User: A serine at the very end of the target chain forms part of the site I'm studying. The target is a DUF6916 domain-containing protein.

Target sequence: MDITLLSADNFNSLLNAVFTIKFSEEIQLDAELISVTEFNSYSPLQRTPFSLVFRTQQKNEYYQQGIFTVIHPEEGNLELFLTPLGFDEAGMKYEAVFS

Starting minibinder: GEEFYELFFQAAIEIIEEIFEEYKEELEEADEETLEELLDIFVEIILEEALEELGGEEEFSEEELNILRNRIENIMYAFWLLIKRGLFRRRR

Here is the predicted structure of the unmutated complex.
Amino acid sequence: MDITLLSADNFNSLLNAVFTIKFSEEIQLDAELISVTEFNSYSPLQRTPFSLVFRTQQKNEYYQQGIFTVIHPEEGNLELFLTPLGFDEAGMKYEAVFS
Amino acid sequence: GEEFYELFFQAAIEIIEEIFEEYKEELEEADEETLEELLDIFVEIILEEALEELGGEEEFSEEELNILRNRIENIMYAFWLLIKRGLFRRRR
């Protein structure tokens, strides 16, 4: 899927849904989509830039940034560049930016 | 196919990390026009070096090259946000 064609509206209805993030062939973790945020900043693409934040249940470990498969049971797979943002009380947060 | 793109973007991310570490202060301080100019320069360097790492001289249409450029720019934008937030760190 060409991620340059997606908009925040594609994800607004999926807020709080559970996705699966494949960090490796052997490590797949559930992650809740906890925010969809549009930016009022520069974008090299012709869409309004936005970000998604996913939260796993990880408490002590996390994975460094990279391109990972993010799976929704109905919408299918996306290959997203995820960056770690830090832990909150419920788990580890990762951001995907669409610019 | 898909194996090529996985290896290509693995290489591209490493190159982005090196460039962004070197130019961290310039990227942090850049206004919108300066950022656009820097990213335009960087995208060509990253594209060329990542393709070279994977064996070089494959024929790509300009459309195919633009798809690669757009994805590299998206990744660079994500790294730039990490710099602005004080969260930029290279992978270990």

How do they meet?

Advisor: Every structure and binding effect here is computed, not measured. The binder's third helix lies across target strand residues Phe81 and Val97 and reaches that terminal Ser99. Its first helix contacts target Ile67 and Gln65, its second target Tyr42, and its tail target Gln64 and Gln65. Each round modifies the current lead, initially this design.

User: Is Phe9Asn + Asn74Lys + Arg90His something I'd regret ordering?

Advisor: Probably; predicted binding is far worse, with no reliable pose. In the lead, first-helix Phe9 rests on target Ile67, third-helix Asn74 hydrogen-bonds to target Val97 and Ser99, and tail Arg90 is peripheral. Losing either of the first two could explain it.

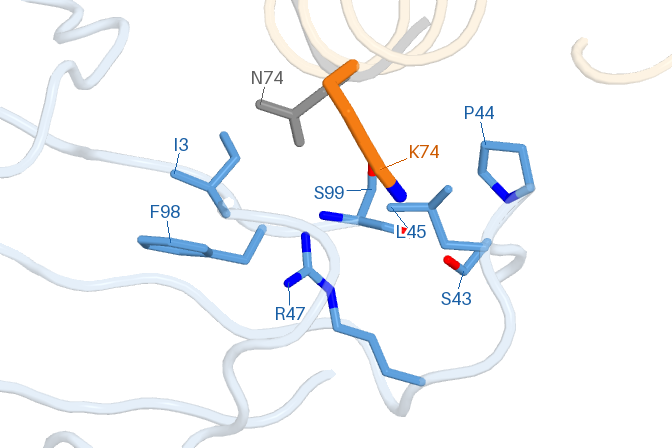
Asn74Lys overlaid on the earlier pose near target Phe98 and Ser99, with the old side chain gray, the new orange and target residues blue. Only one of the repeated predictions is pictured each time, with dashes for its possible hydrogen bonds; the text follows the consensus of the predictions, so the two can differ.

User: How would a binder carrying Glu36Arg + Arg71Lys + Ile75Thr fare?

Advisor: Likely far worse, with no dependable placement. Second-helix Glu36 meets target Tyr42. On helix three, Arg71 contacts target Ile3 and the Glu79 backbone, while Ile75 covers target Phe81. Threonine may cover that ring poorly, though no substitution is isolated.

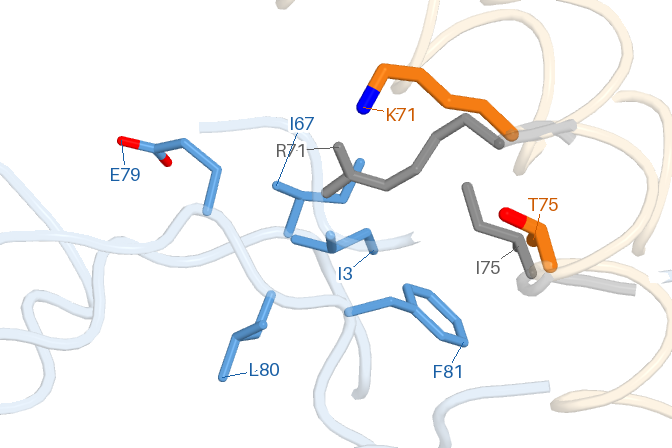
Arg71Lys + Ile75Thr overlaid on the earlier pose near target Ile3, Glu79 and Phe81.

User: Does Arg91Ile bind more tightly?

Advisor: No, predicted binding is essentially unchanged, so the lead stays. This tail position loses its packing against target Gln64 and Gln65, which appears dispensable.

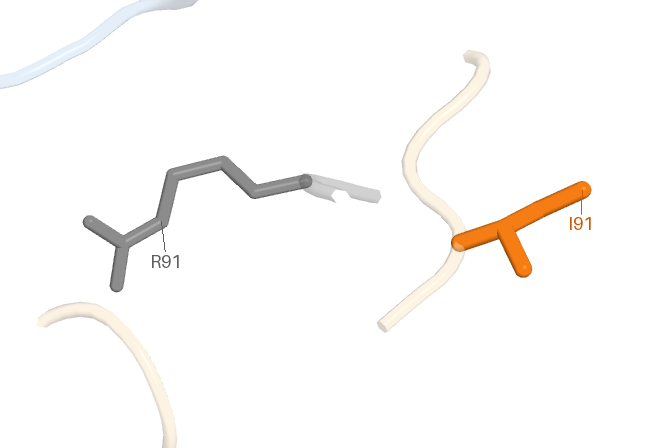
Arg91Ile, with the old binder overlaid on the new pose.

User: Would Glu73His bind better or worse?

Advisor: Better, by prediction, and it becomes the current lead. This third-helix position trades packing on target Pro44 for a hydrogen bond to target Ser99. Removing an acid near the target's terminal carboxylate may also help. Binder Asn70 gains contact with target Thr4, while Glu36 leaves target Tyr42 and Asn74 loses its bond to target Val97.

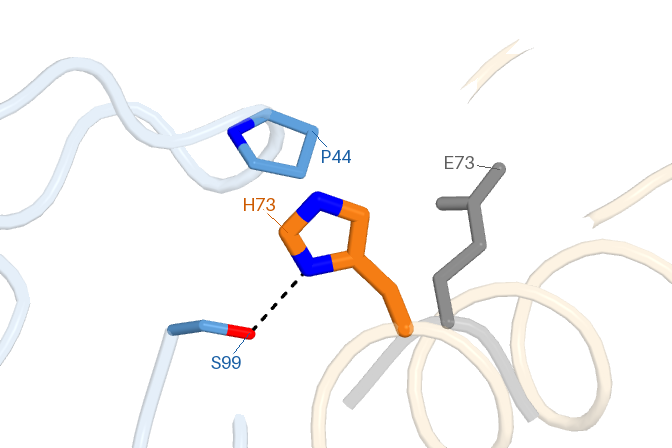
Glu73His beside target Pro44 and Ser99.

User: Would I regret ordering Glu32Gln?

Advisor: No, it improves predicted binding and is carried forward. On helix two, the glutamate only grazes target Asn40 and Tyr42, whereas glutamine packs against that tyrosine. A neutral amide probably sits more comfortably against the ring.

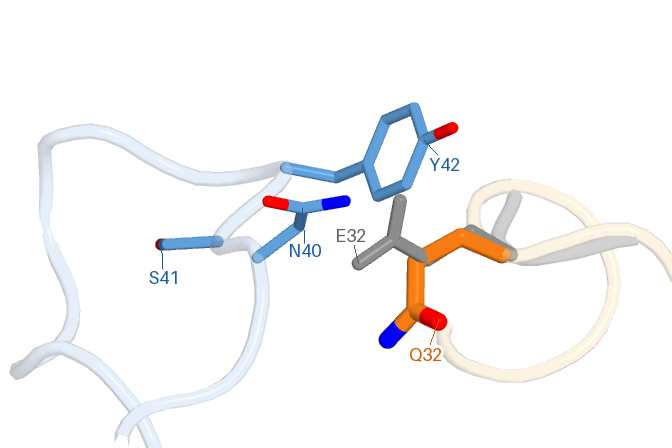
Glu32Gln beside target Asn40, Ser41 and Tyr42.

User: Were the binder to carry Arg89His, how would it fare?

Advisor: Likely on par with the lead, which stays. The tail's backbone hydrogen bond to target Gln65 fades to a glancing contact, apparently at little cost.

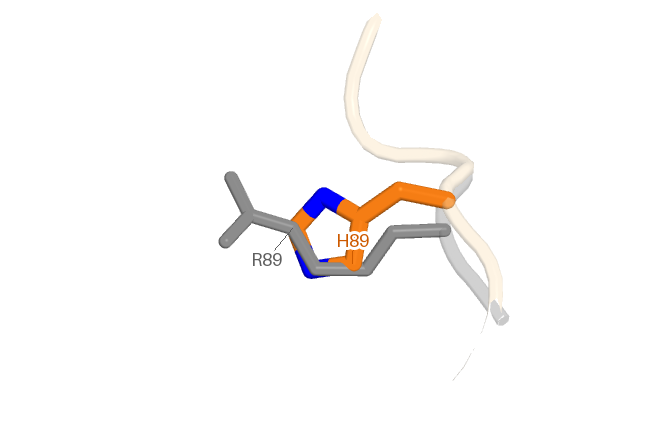
Arg89His in close-up.

User: Does Asn74Ile tighten binding?

Advisor: No, predicted binding is far weaker, without a credible pose. Asn74 nestles against target Val97 and Phe98 and hydrogen-bonds to target Ser99, including its backbone. Isoleucine's side chain cannot make those bonds, suggesting that they anchor the helix.

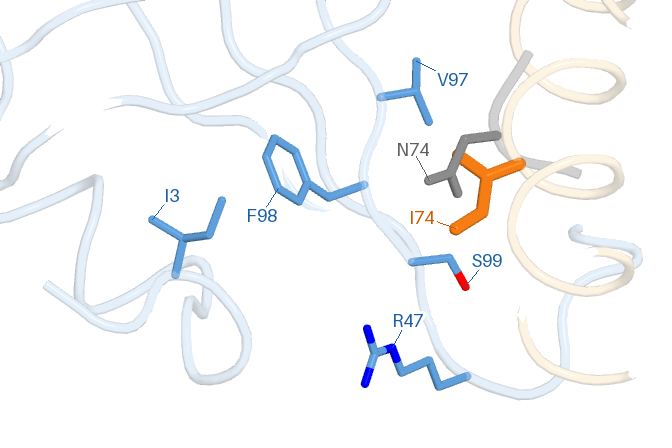
Asn74Ile beside target Val97, Phe98 and Ser99.

User: Is Arg90Lys better or worse?

Advisor: Neither; it is predicted to be about the same and isn't kept. Both tail side chains merely brush target Gln64 and Gln65.

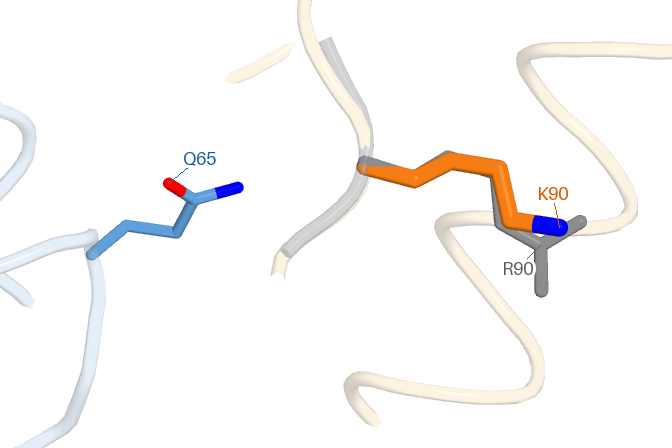
Arg90Lys beside target Gln65.

User: Is Arg71Lys + Ile75Thr + Tyr77Arg an order I'd regret?

Advisor: Probably; computed binding is much worse, and no convincing pose emerges. Third-helix Tyr77 lies against target Phe39, Val97 and Ser99, a largely nonpolar patch that may resist arginine. The other substitutions recur from round two and could be responsible themselves.

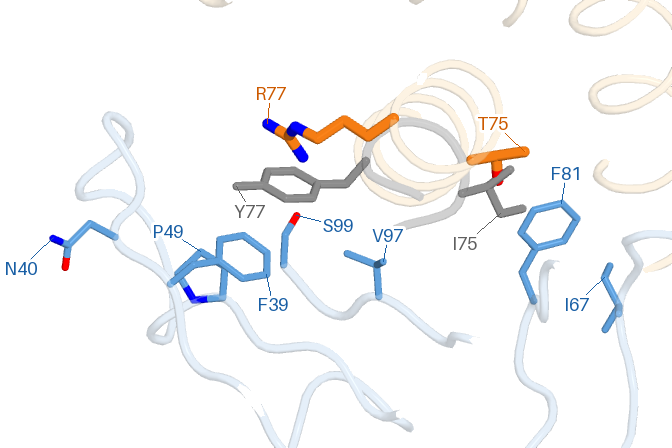
Tyr77Arg + Ile75Thr near target Phe39, Phe81 and Val97.

User: How would Glu17Lys + Ala78Asp + Leu87Tyr fare?

Advisor: Likely far worse, with its placement unresolved. First-helix Glu17 hydrogen-bonds to target Gln65, and loop residue Leu87 touches target Leu85. Third-helix Ala78 fits against target Phe81 and Val97, where burying an acid is a plausible but unseparated cause.

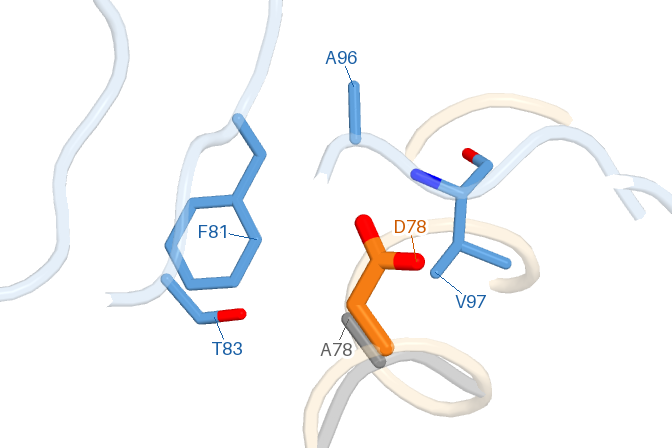
Ala78Asp overlaid on the earlier pose near target Phe81 and Val97.

User: Does Tyr77Leu + Leu81Arg + Leu82Gln bind more tightly?

Advisor: Yes, by prediction, and all three third-helix substitutions enter the lead. Leu77 retains packing on target Phe39 and Val97. Arg81 keeps leucine's contact with target Phe39 and adds a salt bridge to target Glu95. Gln82 still touches target Thr83 and adds a hydrogen bond to the target's Pro84 backbone. Adding polar bonds while preserving packing may explain the gain, but the credit belongs to the set.

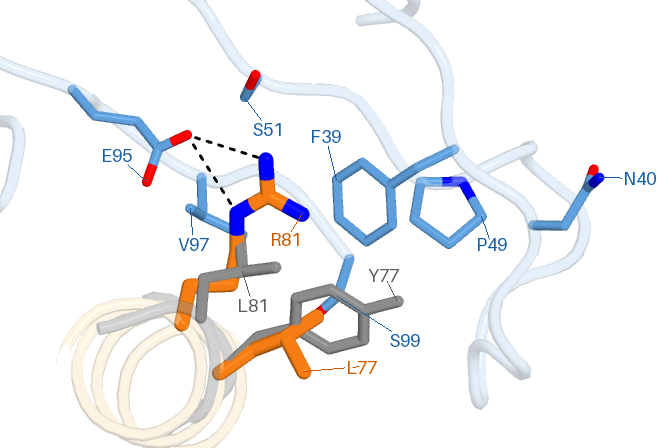
Tyr77Leu + Leu81Arg near target Phe39, Glu95 and Val97.

User: Would Arg81Asp bind better or worse?

Advisor: Far worse in the prediction, with no trustworthy pose. An acid replaces the salt-bridge partner of target Glu95, probably turning attraction into repulsion.

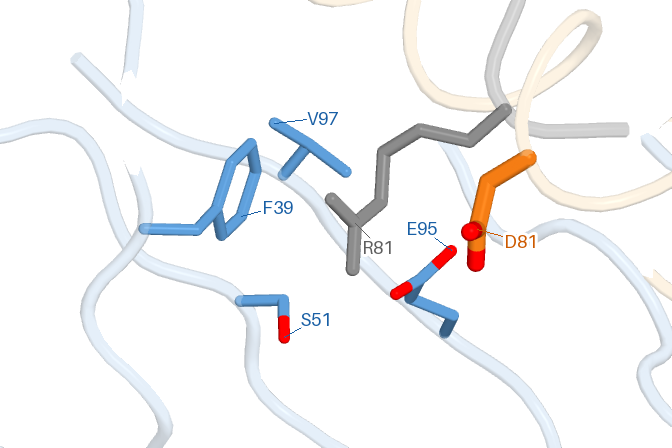
Arg81Asp beside target Phe39 and Glu95.

User: Would I regret Gln82Trp?

Advisor: Probably; predicted binding gets worse. Tryptophan keeps the contacts with target Thr83 and the Pro84 backbone, and adds packing on target Gln65 and Pro84. However, binder Ile67, Asn70 and Asn74 lose contacts with target Asp2, Ser99 and Val97, respectively. The bulky ring may shift the helix.

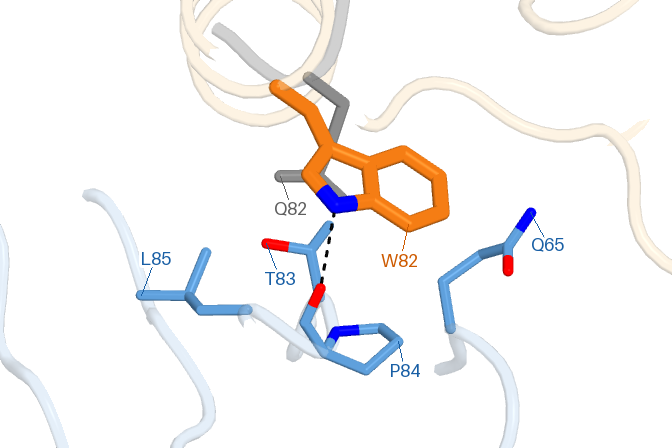
Gln82Trp beside target Gln65, Thr83 and Pro84.

User: Were the binder to carry Arg81Asn, how would it compare?

Advisor: Likely worse than the lead. Asparagine hydrogen-bonds to target Glu95 but gives up the salt bridge and the packing on target Phe39. Both length and charge seem useful here.

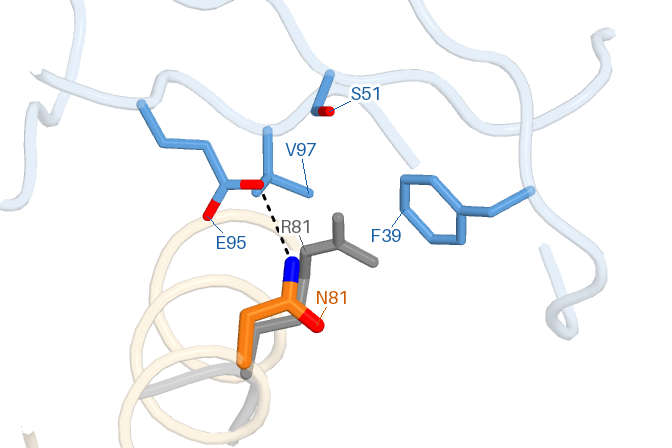
Arg81Asn beside target Phe39 and Glu95.

User: Does Glu36Asp + Arg81Phe + Arg92Gln bind more tightly?

Advisor: No, modelled binding is far weaker. Binder Phe81 packs against target Phe39 and Val97 but cannot pair with target Glu95. Asp36 loses target Tyr42, while tail Gln92 engages target Gln64 more closely. The lost contacts presumably outweigh the new ones.

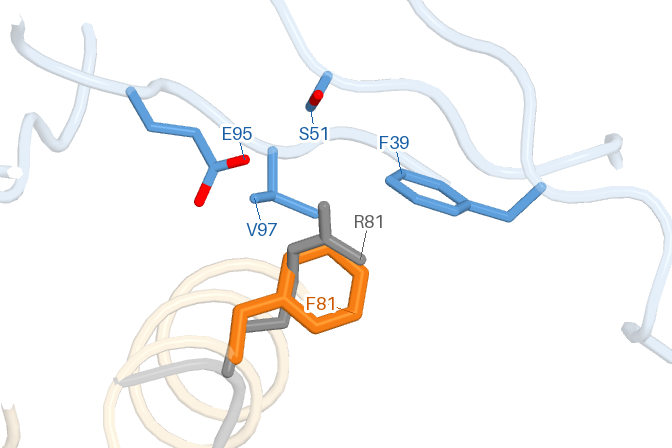
Arg81Phe near target Phe39, Glu95 and Val97.

User: Would Ile41Glu + Glu63Arg + Arg81Phe be better or worse?

Advisor: Far worse, as predicted. Phenylalanine again exchanges the salt bridge for nonpolar packing. Binder positions 41 and 63, on helices two and three, make no lasting target contact before or after. That casts suspicion on Arg81Phe, though the others could disturb the binder's fold.

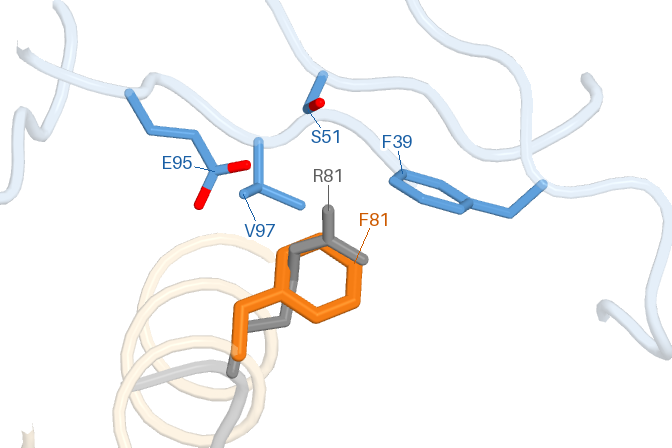
Arg81Phe near target Phe39, Ser51 and Glu95.

User: Which design comes out best overall?

Advisor: The one carrying Glu32Gln + Glu73His + Tyr77Leu + Leu81Arg + Leu82Gln, predicted to bind far better than the start. Its interface is confidently modelled, and there Gln32 hydrogen-bonds to target Ser41 while Glu36 meets target Tyr42.

Final sequence: GEEFYELFFQAAIEIIEEIFEEYKEELEEADQETLEELLDIFVEIILEEALEELGGEEEFSEEELNILRNRIHNIMLAFWRQIKRGLFRRRR

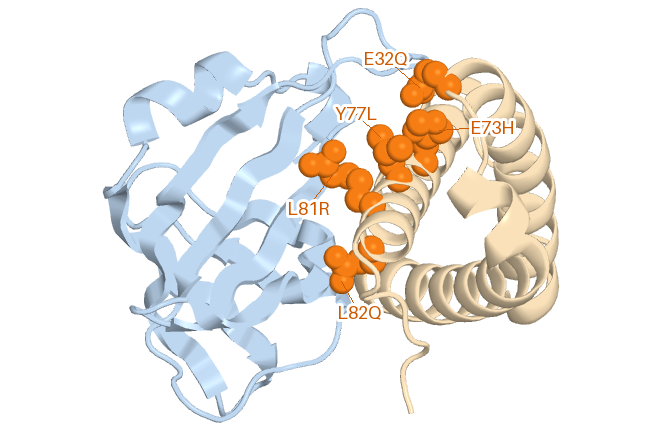
The final complex, with the target pale blue, the binder pale orange and side chains changed from the start as orange spheres.

User: What does this target want from a binder?

Advisor: The predictions favor a helix with nonpolar Ile75, Leu77, Ala78 and Phe79 over target Phe39, Phe81 and Val97, supported by binder Phe9 and Ile13 on target Ile67. Around that patch they favor polar partners: Asn74 and His73 for target Ser99, a long, positive Arg81 for target Glu95, Gln82 for the target's Pro84 backbone, and neutral Gln32 beside the target's Tyr42 loop.

They argue against isoleucine at binder position 74, short polar or acidic residues at 81, and tryptophan at 82. Less certainly, because those substitutions come in groups, they disfavor phenylalanine at 81 and polar or charged residues at 75, 77 and 78. The single substitutions at tail positions 89 to 91 make little predicted difference.